Designing a minibinder against an SH3 domain-binding glutamic acid-rich-like protein

The target was an SH3 domain-binding glutamic acid-rich-like protein from Panheteroptera.

Target sequence: MVIKVYTSGISGNKEVKKRQQRIMMILESKGIAYEAIDITEPGNEDDKQFMQDHAKPKEGAKHPLPPQIFNELDYCGDYEGFDVANENDELEIFLKMPLPPAPPAPVVNGKVPEPEPEVNFGKITVHRELKFRLEN

Starting binder sequence: SMSEKIKELFEELVKIIKEEVPEEEAKDYLFFAKYAYKLYQDGDIERLKSAIKTLEELYKDDEDDETLEDILILAKKMLKDLEQ

Folding the sequences together gives this model.
């Protein structure tokens, strides 16, 4: 059983590249075997077509976009689904992996959302101080 | 000690990311920083090298990303400390 992560290596969207790397590093940190498939690489046209045929595009979109996650040939979801499952400690369910026996576990309630940080001019000054400390 | 200095820098970096980076973007940066620090705490030199290489490749695509640069510099300090 191998998790397949369909990626784009030529994305001009810097956030997409970071999201793709986060997915792979999380899988690595949890010891989950996976294969990354770059749909933009020459020779991977059949893989691109498979992803487009079997992944679900976002509402209103014509085509699904990388990253897309499969368990072998079975569709699991996109980055947002992965992120939610990981935050809820339900990644094995999202990845359609065999569930371990369910031990008794403490009930954990959801958390209150954190407030948004505010932008101010002090951000530039704080960043410069950190960079100085990192280099010295 | 160097490990204490690295811990202080890591905690400050995490704080700055949480305060200054929009939440949607902050998740990825926080993960990169925390993963590198976890590997440092575990003494996992080989995985830390691999993580640094990945971060360098991301940085090459956006060399004005100051947050990613800070993470990369700190991860390199971690590696240097482990290799001594």
């Amino acid at each position: 059983m191998v998790i397949k992560v369909y990626t784009s290596g030529i994305s001009g969207n810097k956030e997409v590249k970071k999201r793709q790397q986060r997915i792979m590093m999380i899988l690595e940190s949890k010891g989950i075997a996976y294969e990354a498939i770059d749909i933009t690489e020459p020779g991977n046209e059949d893989d691109k077509q498979f992803m487009q045929d079997h992944a679900k595009p976002k509402e209103g979109a014509k085509h699904p976009l990388p990253p897309q996650i499969f368990n072998e040939l079975d569709y699991c979801g996109d980055y947002e689904g992965f992120d939610v499952a990981n935050e809820n400690d339900e990644l094995e369910i999202f990845l359609k992996m065999p569930l371990p026996p369910a031990p008794p576990a403490p009930v954990v309630n959801g958390k209150v959302p954190e407030p948004e940080p505010e932008v101010n001019f002090g951000k530039i000054t704080v960043h410069r101080e950190l960079k100085f400390r990192l280099e010295n | 000690s160097m490990s204490e200095k690295i811990k202080e820098l890591f905690e400050e970096l995490v704080k700055i990311i949480k305060e200054e980076v929009p939440e949607e973007e902050a998740k990825d940066y926080l993960f990169f920083a925390k993963y590198a620090y976890k590997l440092y705490q575990d003494g996992d030199i080989e995985r830390l090298k691999s993580a640094i290489k990945t971060l360098e490749e991301l940085y090459k695509d956006d060399e004005d990303d100051e947050t990613l640069e800070d993470i990369l510099i700190l991860a390199k300090k971690m590696l240097k400390d482990l290799e001594q």

All structures and binding changes described here came from computation, and none was measured.

The predicted interface for Glu12Leu + Thr54Leu was worse than that of the starting binder. The mutations put leucines into the binder's first and third helices. Neither sequence could be placed reliably on the target, so contacts offered no explanation. The starting binder remained the working design.

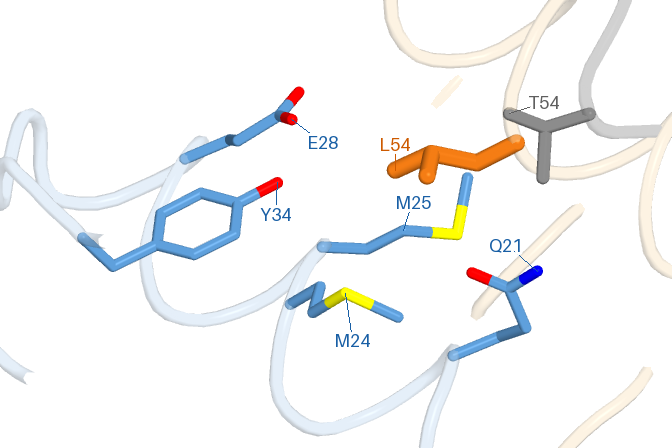
Thr54Leu with target Gln21, Met24, Met25 and Glu28, showing the old side chain in gray, the new one in orange and target residues in blue. In every panel, a dashed line is a polar contact in that particular model; the text follows the consensus of the predictions, so the two can differ.

With Asp28Gln + Asp70Glu, modelled binding stayed about the same. One mutation removed a negative charge from the second helix, and the other lengthened an acidic side chain in the fourth. The binding arrangement was still uncertain, and neither was kept.

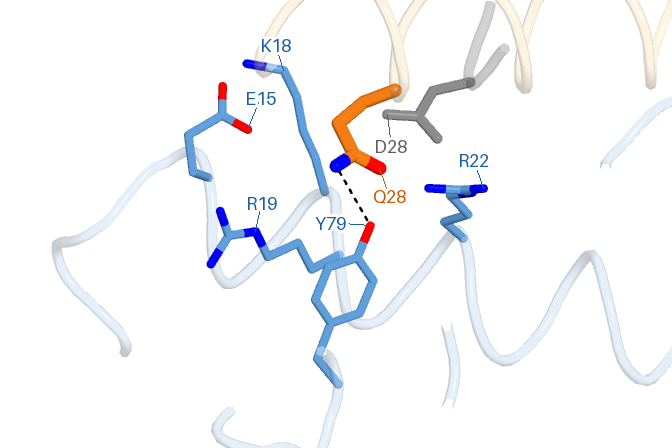
Asp28Gln with target Glu15, Lys18, Arg19, Arg22 and Tyr79.

Predicted binding after Ile16Tyr + Ala51Val improved greatly, and a well-defined complex appeared. Binder Tyr16, in the first helix, lay against target His127 and Leu130, while binder Val51, in the third, met target Met25. The larger side chains plausibly supplied nonpolar contact at two separate parts of the target, though their contributions could not be separated. This variant became the working design.

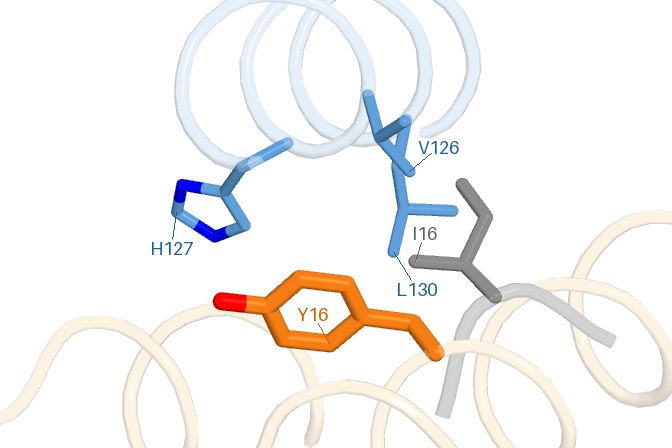
Ile16Tyr with target Val126, His127 and Leu130.

Following Glu12Val + Glu20Ile + Glu25Asn, the target was expected to be bound about as well as by the working design. Binder residue 12 gave up a salt bridge to target Arg133, but binder Glu8 formed one instead. Residue 20 stayed against target Lys123, and Asn25 removed a negative charge from beside target Glu15 while losing most of that contact. Gains and losses may have cancelled, and the variant was set aside.

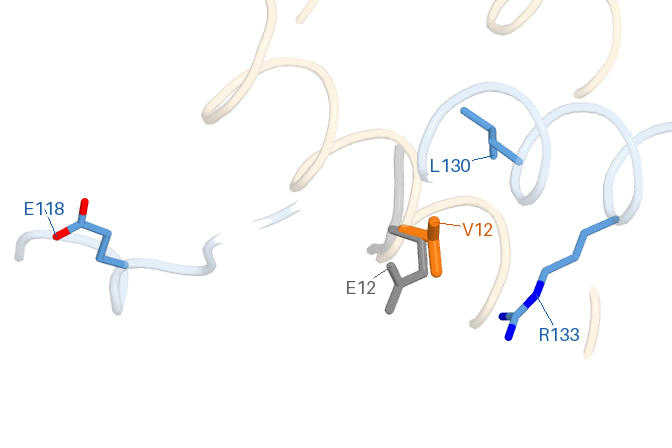
Glu12Val with target Glu118, Leu130 and Arg133.

Leu13Glu + Tyr29His + Leu74Ile improved predicted affinity. Binder residues 13 and 74 kept their contacts with target Leu130 and Leu134, respectively. Binder Tyr29 had hydrogen-bonded to target Lys18, whereas the smaller histidine only grazed it, and binder Asp62 now formed a salt bridge with that lysine. This pairing may have outweighed some lost contacts elsewhere and the approach of binder Asp62 and Asp65 to the negative target Glu15. All three mutations entered the working design.

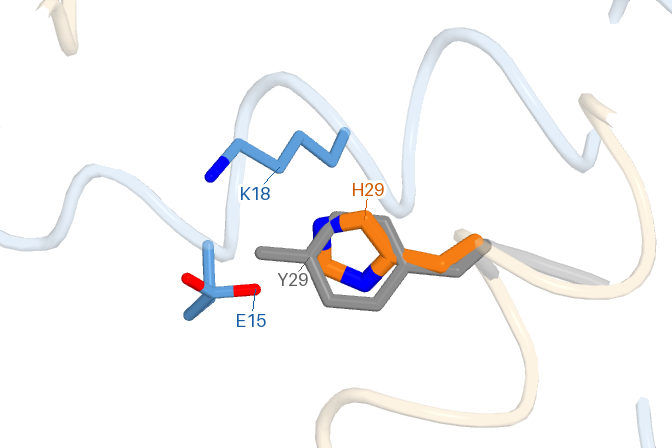
Tyr29His with target Glu15 and Lys18.

The modelled interface for Glu19Lys + His29Tyr was far worse than that of the working design. Binder Glu19 had brushed target Glu118 and Val119, but lysine found no lasting partner despite the nearby acid. The restored Tyr29 regained its hydrogen bond to target Lys18, and the salt bridge from binder Asp62 disappeared. This suggested competition for the lysine, although Lys19 could also have contributed. Both mutations were dropped.

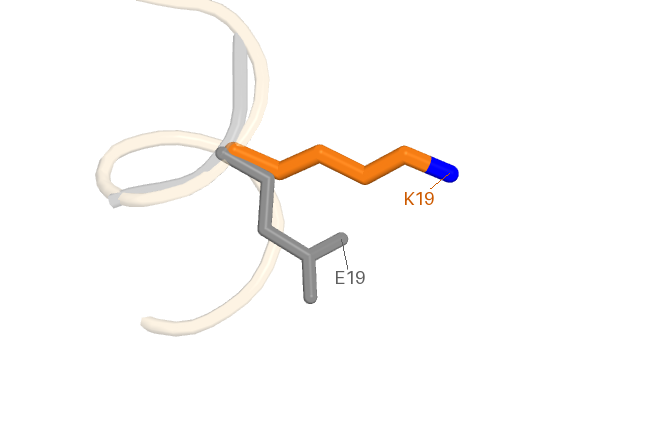
Glu19Lys, with the earlier binder laid onto the new pose and no target residue near enough to be drawn.

When Asp28Pro + Ile74Leu + Lys77Met was applied, predicted binding weakened sharply, and the binder no longer had a dependable placement. Binder Asp28 had lain against target Lys18, Arg19 and Arg22 and hydrogen-bonded to Tyr79. In the fourth helix, binder Ile74 and Lys77 had both touched target Leu134, with the lysine also hydrogen-bonding to its backbone. Methionine cannot make that side-chain bond, but the cause could not be assigned to one mutation. None was retained.

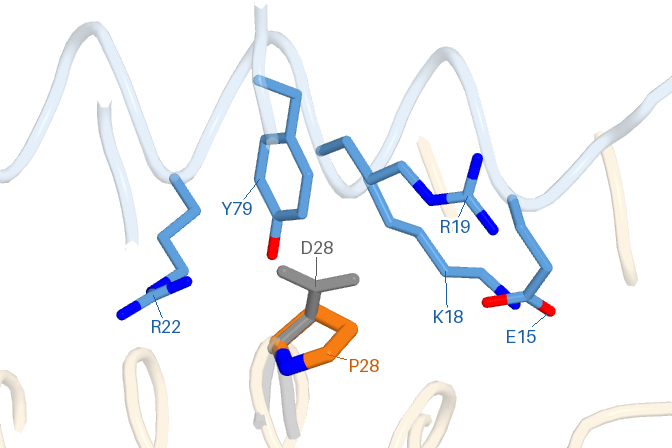
Asp28Pro, overlaid on the earlier pose, with target Glu15, Lys18, Arg19, Arg22 and Tyr79.

Computed binding after Asp28Pro + His29Tyr deteriorated greatly. These neighbors in the second helix had faced the target around Glu15 and Lys18, and the variant gave no trustworthy complex. Tyrosine had now returned to position 29 in two poor variants, which counted against it without isolating its effect. The working design stood.

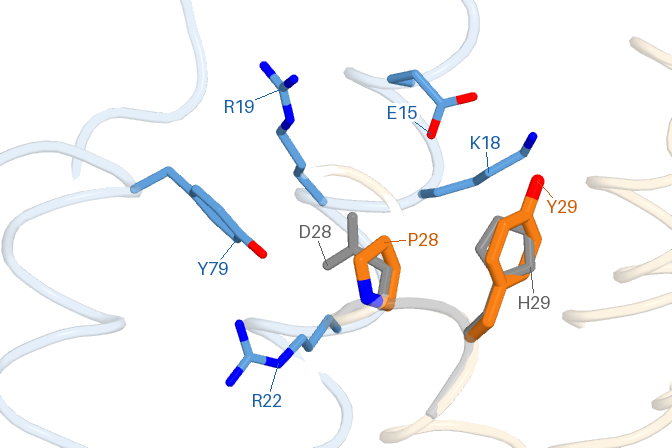
Asp28Pro + His29Tyr, overlaid on the earlier pose, with target Glu15, Lys18, Arg19, Arg22 and Tyr79.

Following Asp28Pro + Lys77Met, the target was predicted to be bound far less well, again with an unresolved arrangement. Binder Ile74 was intact here, so the earlier setback did not require its replacement. Losing the bond from binder Lys77 to the backbone of target Leu134 remained a plausible cause, but proline accompanied both tests. The pair was discarded.

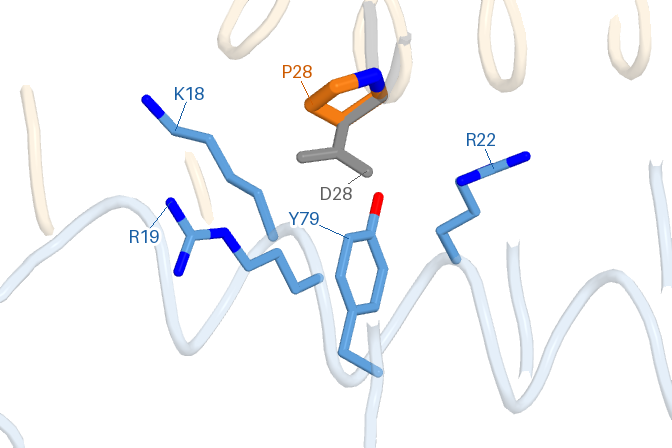
Asp28Pro, overlaid on the earlier pose, with target Lys18, Arg19, Arg22 and Tyr79.

Phe32Glu + Arg47Lys greatly weakened predicted affinity and left the binding mode uncertain. Binder Phe32, in the second helix, had covered target Lys18, Gln21, Arg22 and Met25, whereas binder Arg47 had only skimmed target Glu28. Loss of the ring was therefore the likelier cause. Glutamate might seem suited to basic neighbors, but lysine and arginine also have hydrocarbon stems against which a ring can rest. Neither mutation was kept.

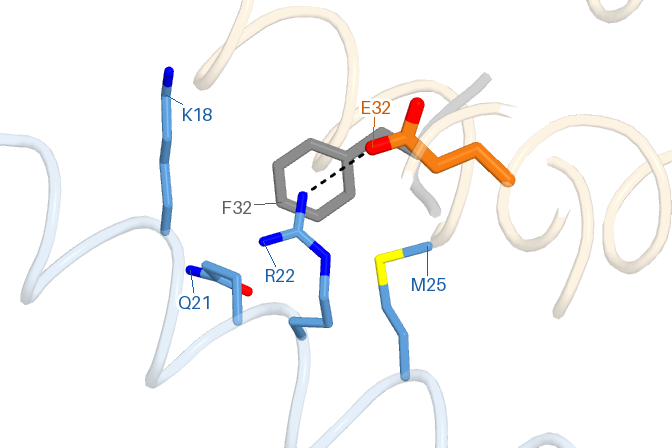
Phe32Glu with target Lys18, Gln21, Arg22 and Met25.

The predicted interface for Phe31His + Leu58Ile was far worse, with no credible placement. Binder Phe31 had rested on target Arg22, Met25 and Ile26, and binder Leu58, in the third helix, on target Lys17, Lys18 and Gln21. Histidine is smaller and more polar than phenylalanine, and isoleucine branches closer to the backbone than leucine. Either could have spoiled the fit to this target helix, and the variant was rejected.

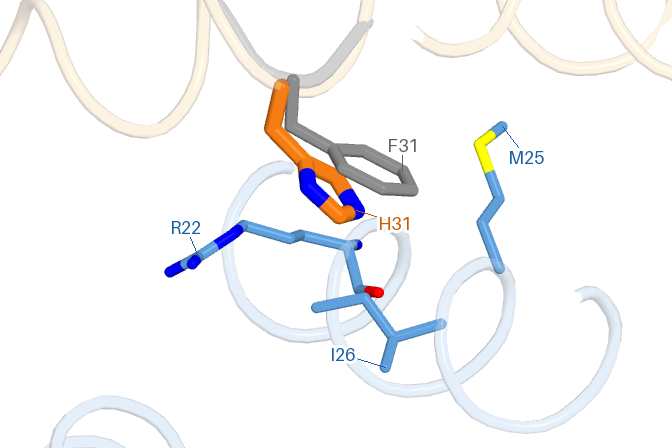
Phe31His, overlaid on the earlier pose, with target Arg22, Met25 and Ile26.

With Leu9Ala + Phe31Arg, modelled binding fell steeply and the complex became ill-defined. Binder Leu9, in the first helix, had reached target Arg133 and Leu134, which alanine would struggle to do. Arginine at binder position 31 would bring positive charge to a largely nonpolar patch beside target Arg22. Both replacements of Phe31 were thus consistent with a preference for a hydrophobic ring, though neither was tested alone. The working design was unchanged.

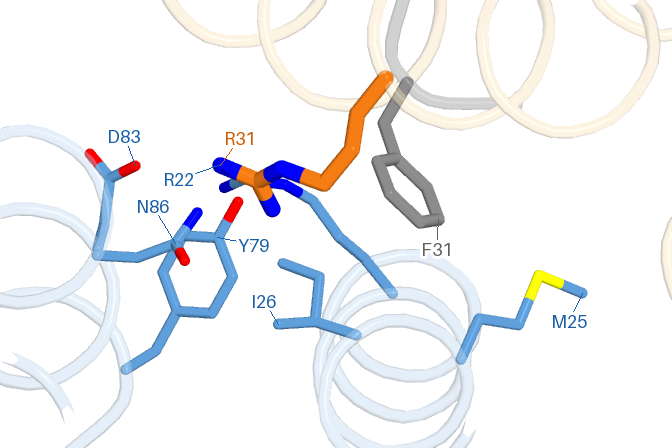
Phe31Arg, overlaid on the earlier pose, with target Arg22, Met25, Ile26, Tyr79 and Asp83.

Predicted binding after Glu13Asp + Asp28Pro improved. The shorter binder Asp13 kept only a faint contact with target Leu130. Binder Pro28 stayed against target Lys18, Arg19 and Arg22, giving up the hydrogen bond to Tyr79 but also removing a negative charge near Glu15. New contacts joined binder Lys15 to target Glu118, binder Lys27 to target Arg22, and binder Glu66 to target His127. Proline is often tolerated near the start of a helix, and its earlier poor showings may have reflected the accompanying mutations, or the absence of Asp13. Both mutations joined the working design.

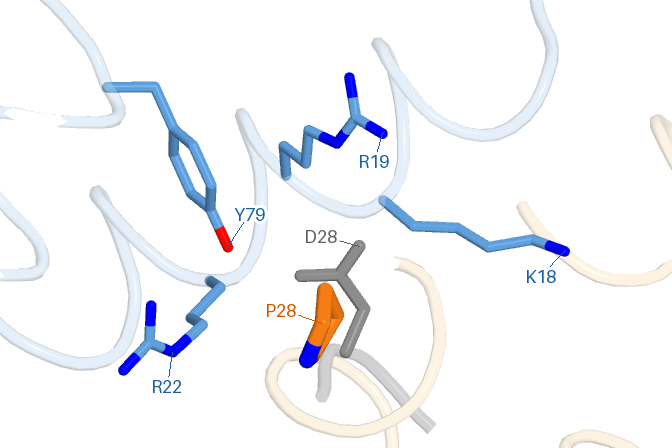
Asp28Pro with target Lys18, Arg19, Arg22 and Tyr79.

Following Glu11Ala + Glu25Leu + Ile74Gln, the target was expected to be bound far less well, and no reliable complex emerged. Binder Glu11 had touched target Pro113, and binder Glu25 had sat beside target Glu15. Any relief of that repulsion was insufficient. Since leucine and isoleucine at binder position 74 had both contacted target Leu134, the polar glutamine was a reasonable suspect, though unproven. The mutations were not carried forward.

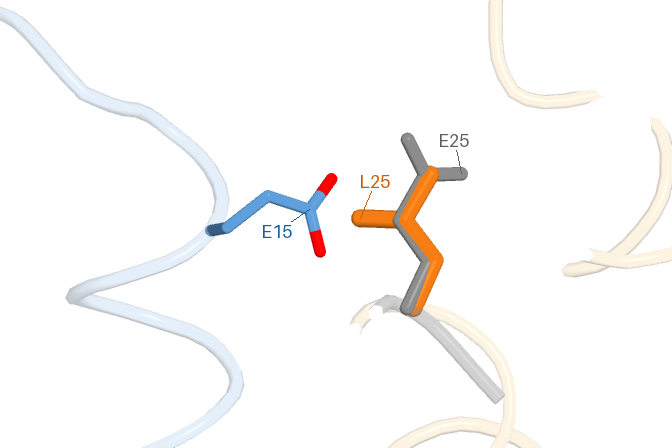
Glu25Leu, overlaid on the earlier pose, with target Glu15.

Glu19Ala + Glu66Met greatly lowered predicted affinity. Alanine removed a like charge near target Glu118 but made no stable contact. Binder Glu66, in the fourth helix, had hydrogen-bonded to target His127 and engaged Lys131, whereas methionine only leaned on His127. The binder shifted, and its Leu9 left target Arg133 and Leu134. The polar contacts of Glu66 may have helped hold it in register, although both substitutions at position 19 had also appeared in poor variants. The pair was set aside.

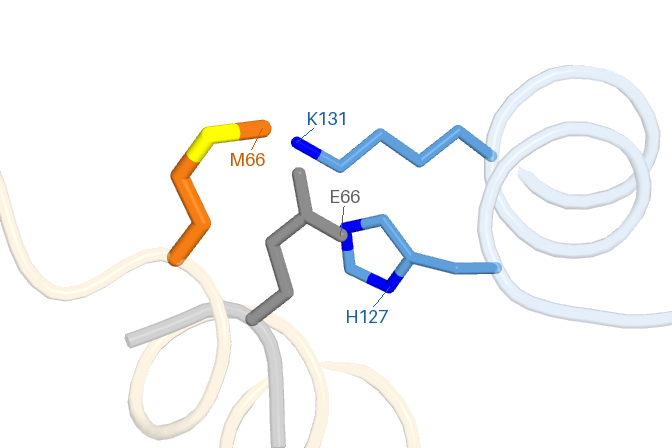
Glu66Met with target His127 and Lys131.

The computed interface for Glu25Pro + Phe32Met was far worse, and its geometry was uncertain. Binder Phe32 had spanned target Lys18, Gln21 and Met25, and flexible methionine, although nonpolar, may have been a poor substitute for a flat ring. Proline at binder position 25 removed the acid beside target Glu15 but could also have altered the backbone. Neither was adopted.

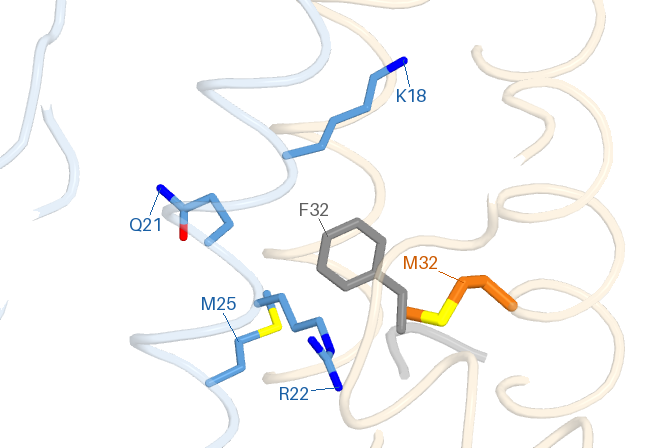
Phe32Met, overlaid on the earlier pose, with target Lys18, Gln21, Arg22 and Met25.

When Gln41Val + Leu68Phe was applied, predicted binding weakened greatly and the binder could not be placed with confidence. Binder Gln41, in the second helix, had made no lasting target contact, and binder Leu68, in the fourth, had only brushed target Lys18. These contacts did not explain the loss, which may have arisen within the binder's own fold. The variant was dropped.

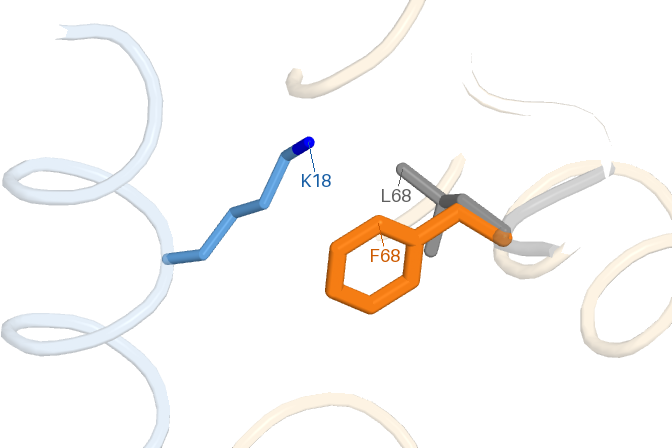
Leu68Phe, overlaid on the earlier pose, with target Lys18.

The best design overall carried Glu13Asp + Ile16Tyr + Asp28Pro + Tyr29His + Ala51Val + Leu74Ile. It had a confidently modelled interface and was predicted to bind far better than the starting binder.

Final binder sequence: SMSEKIKELFEEDVKYIKEEVPEEEAKPHLFFAKYAYKLYQDGDIERLKSVIKTLEELYKDDEDDETLEDILIIAKKMLKDLEQ

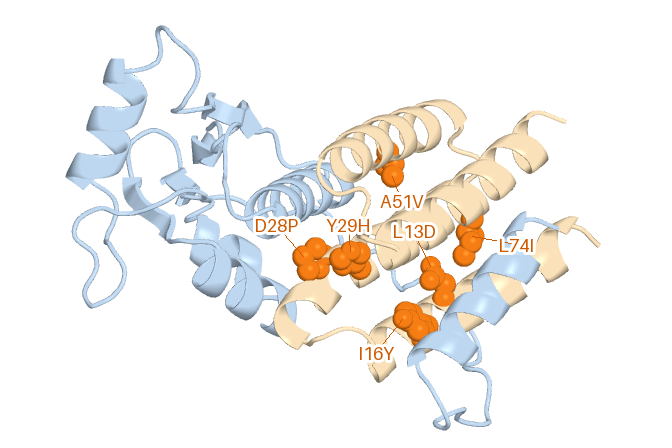
The whole final complex, with the target pale blue, the binder pale orange and side chains that differ from the start as orange spheres.

The predictions favored a binder that held two regions of this target. Along the target helix from Lys14 to Ser29, they favored aromatic side chains at binder positions 31, 32 and 35 and valine at 51, all gathered around target Met25, with Leu58 and Pro28 lying against the neighboring basic residues. Acidic binder residues Asp61, Asp62 and Asp65 paired with the target's Lys14, Lys17 and Lys18 cluster, with histidine at binder position 29 apparently leaving room, and binder Lys27 paired with target Asp83.

Near the target's C terminus, the predictions favored nonpolar binder residues Leu9, Ile73 and Ile74 around target Leu134, with binder Lys77 bonding to its backbone. Target His127 took hydrogen bonds from binder Tyr16, Glu66 and Asp70, and target Lys131 paired with binder Glu69 and Asp70.

The predictions disfavored variants that replaced either phenylalanine at 31 or 32, shortened Leu9, made position 74 polar, put methionine at 66 or 77, or restored Tyr29. Removing acids near target Glu15 or Glu118 was no sure route to improvement. Because every variant combined mutations, these preferences remained inferences about individual positions.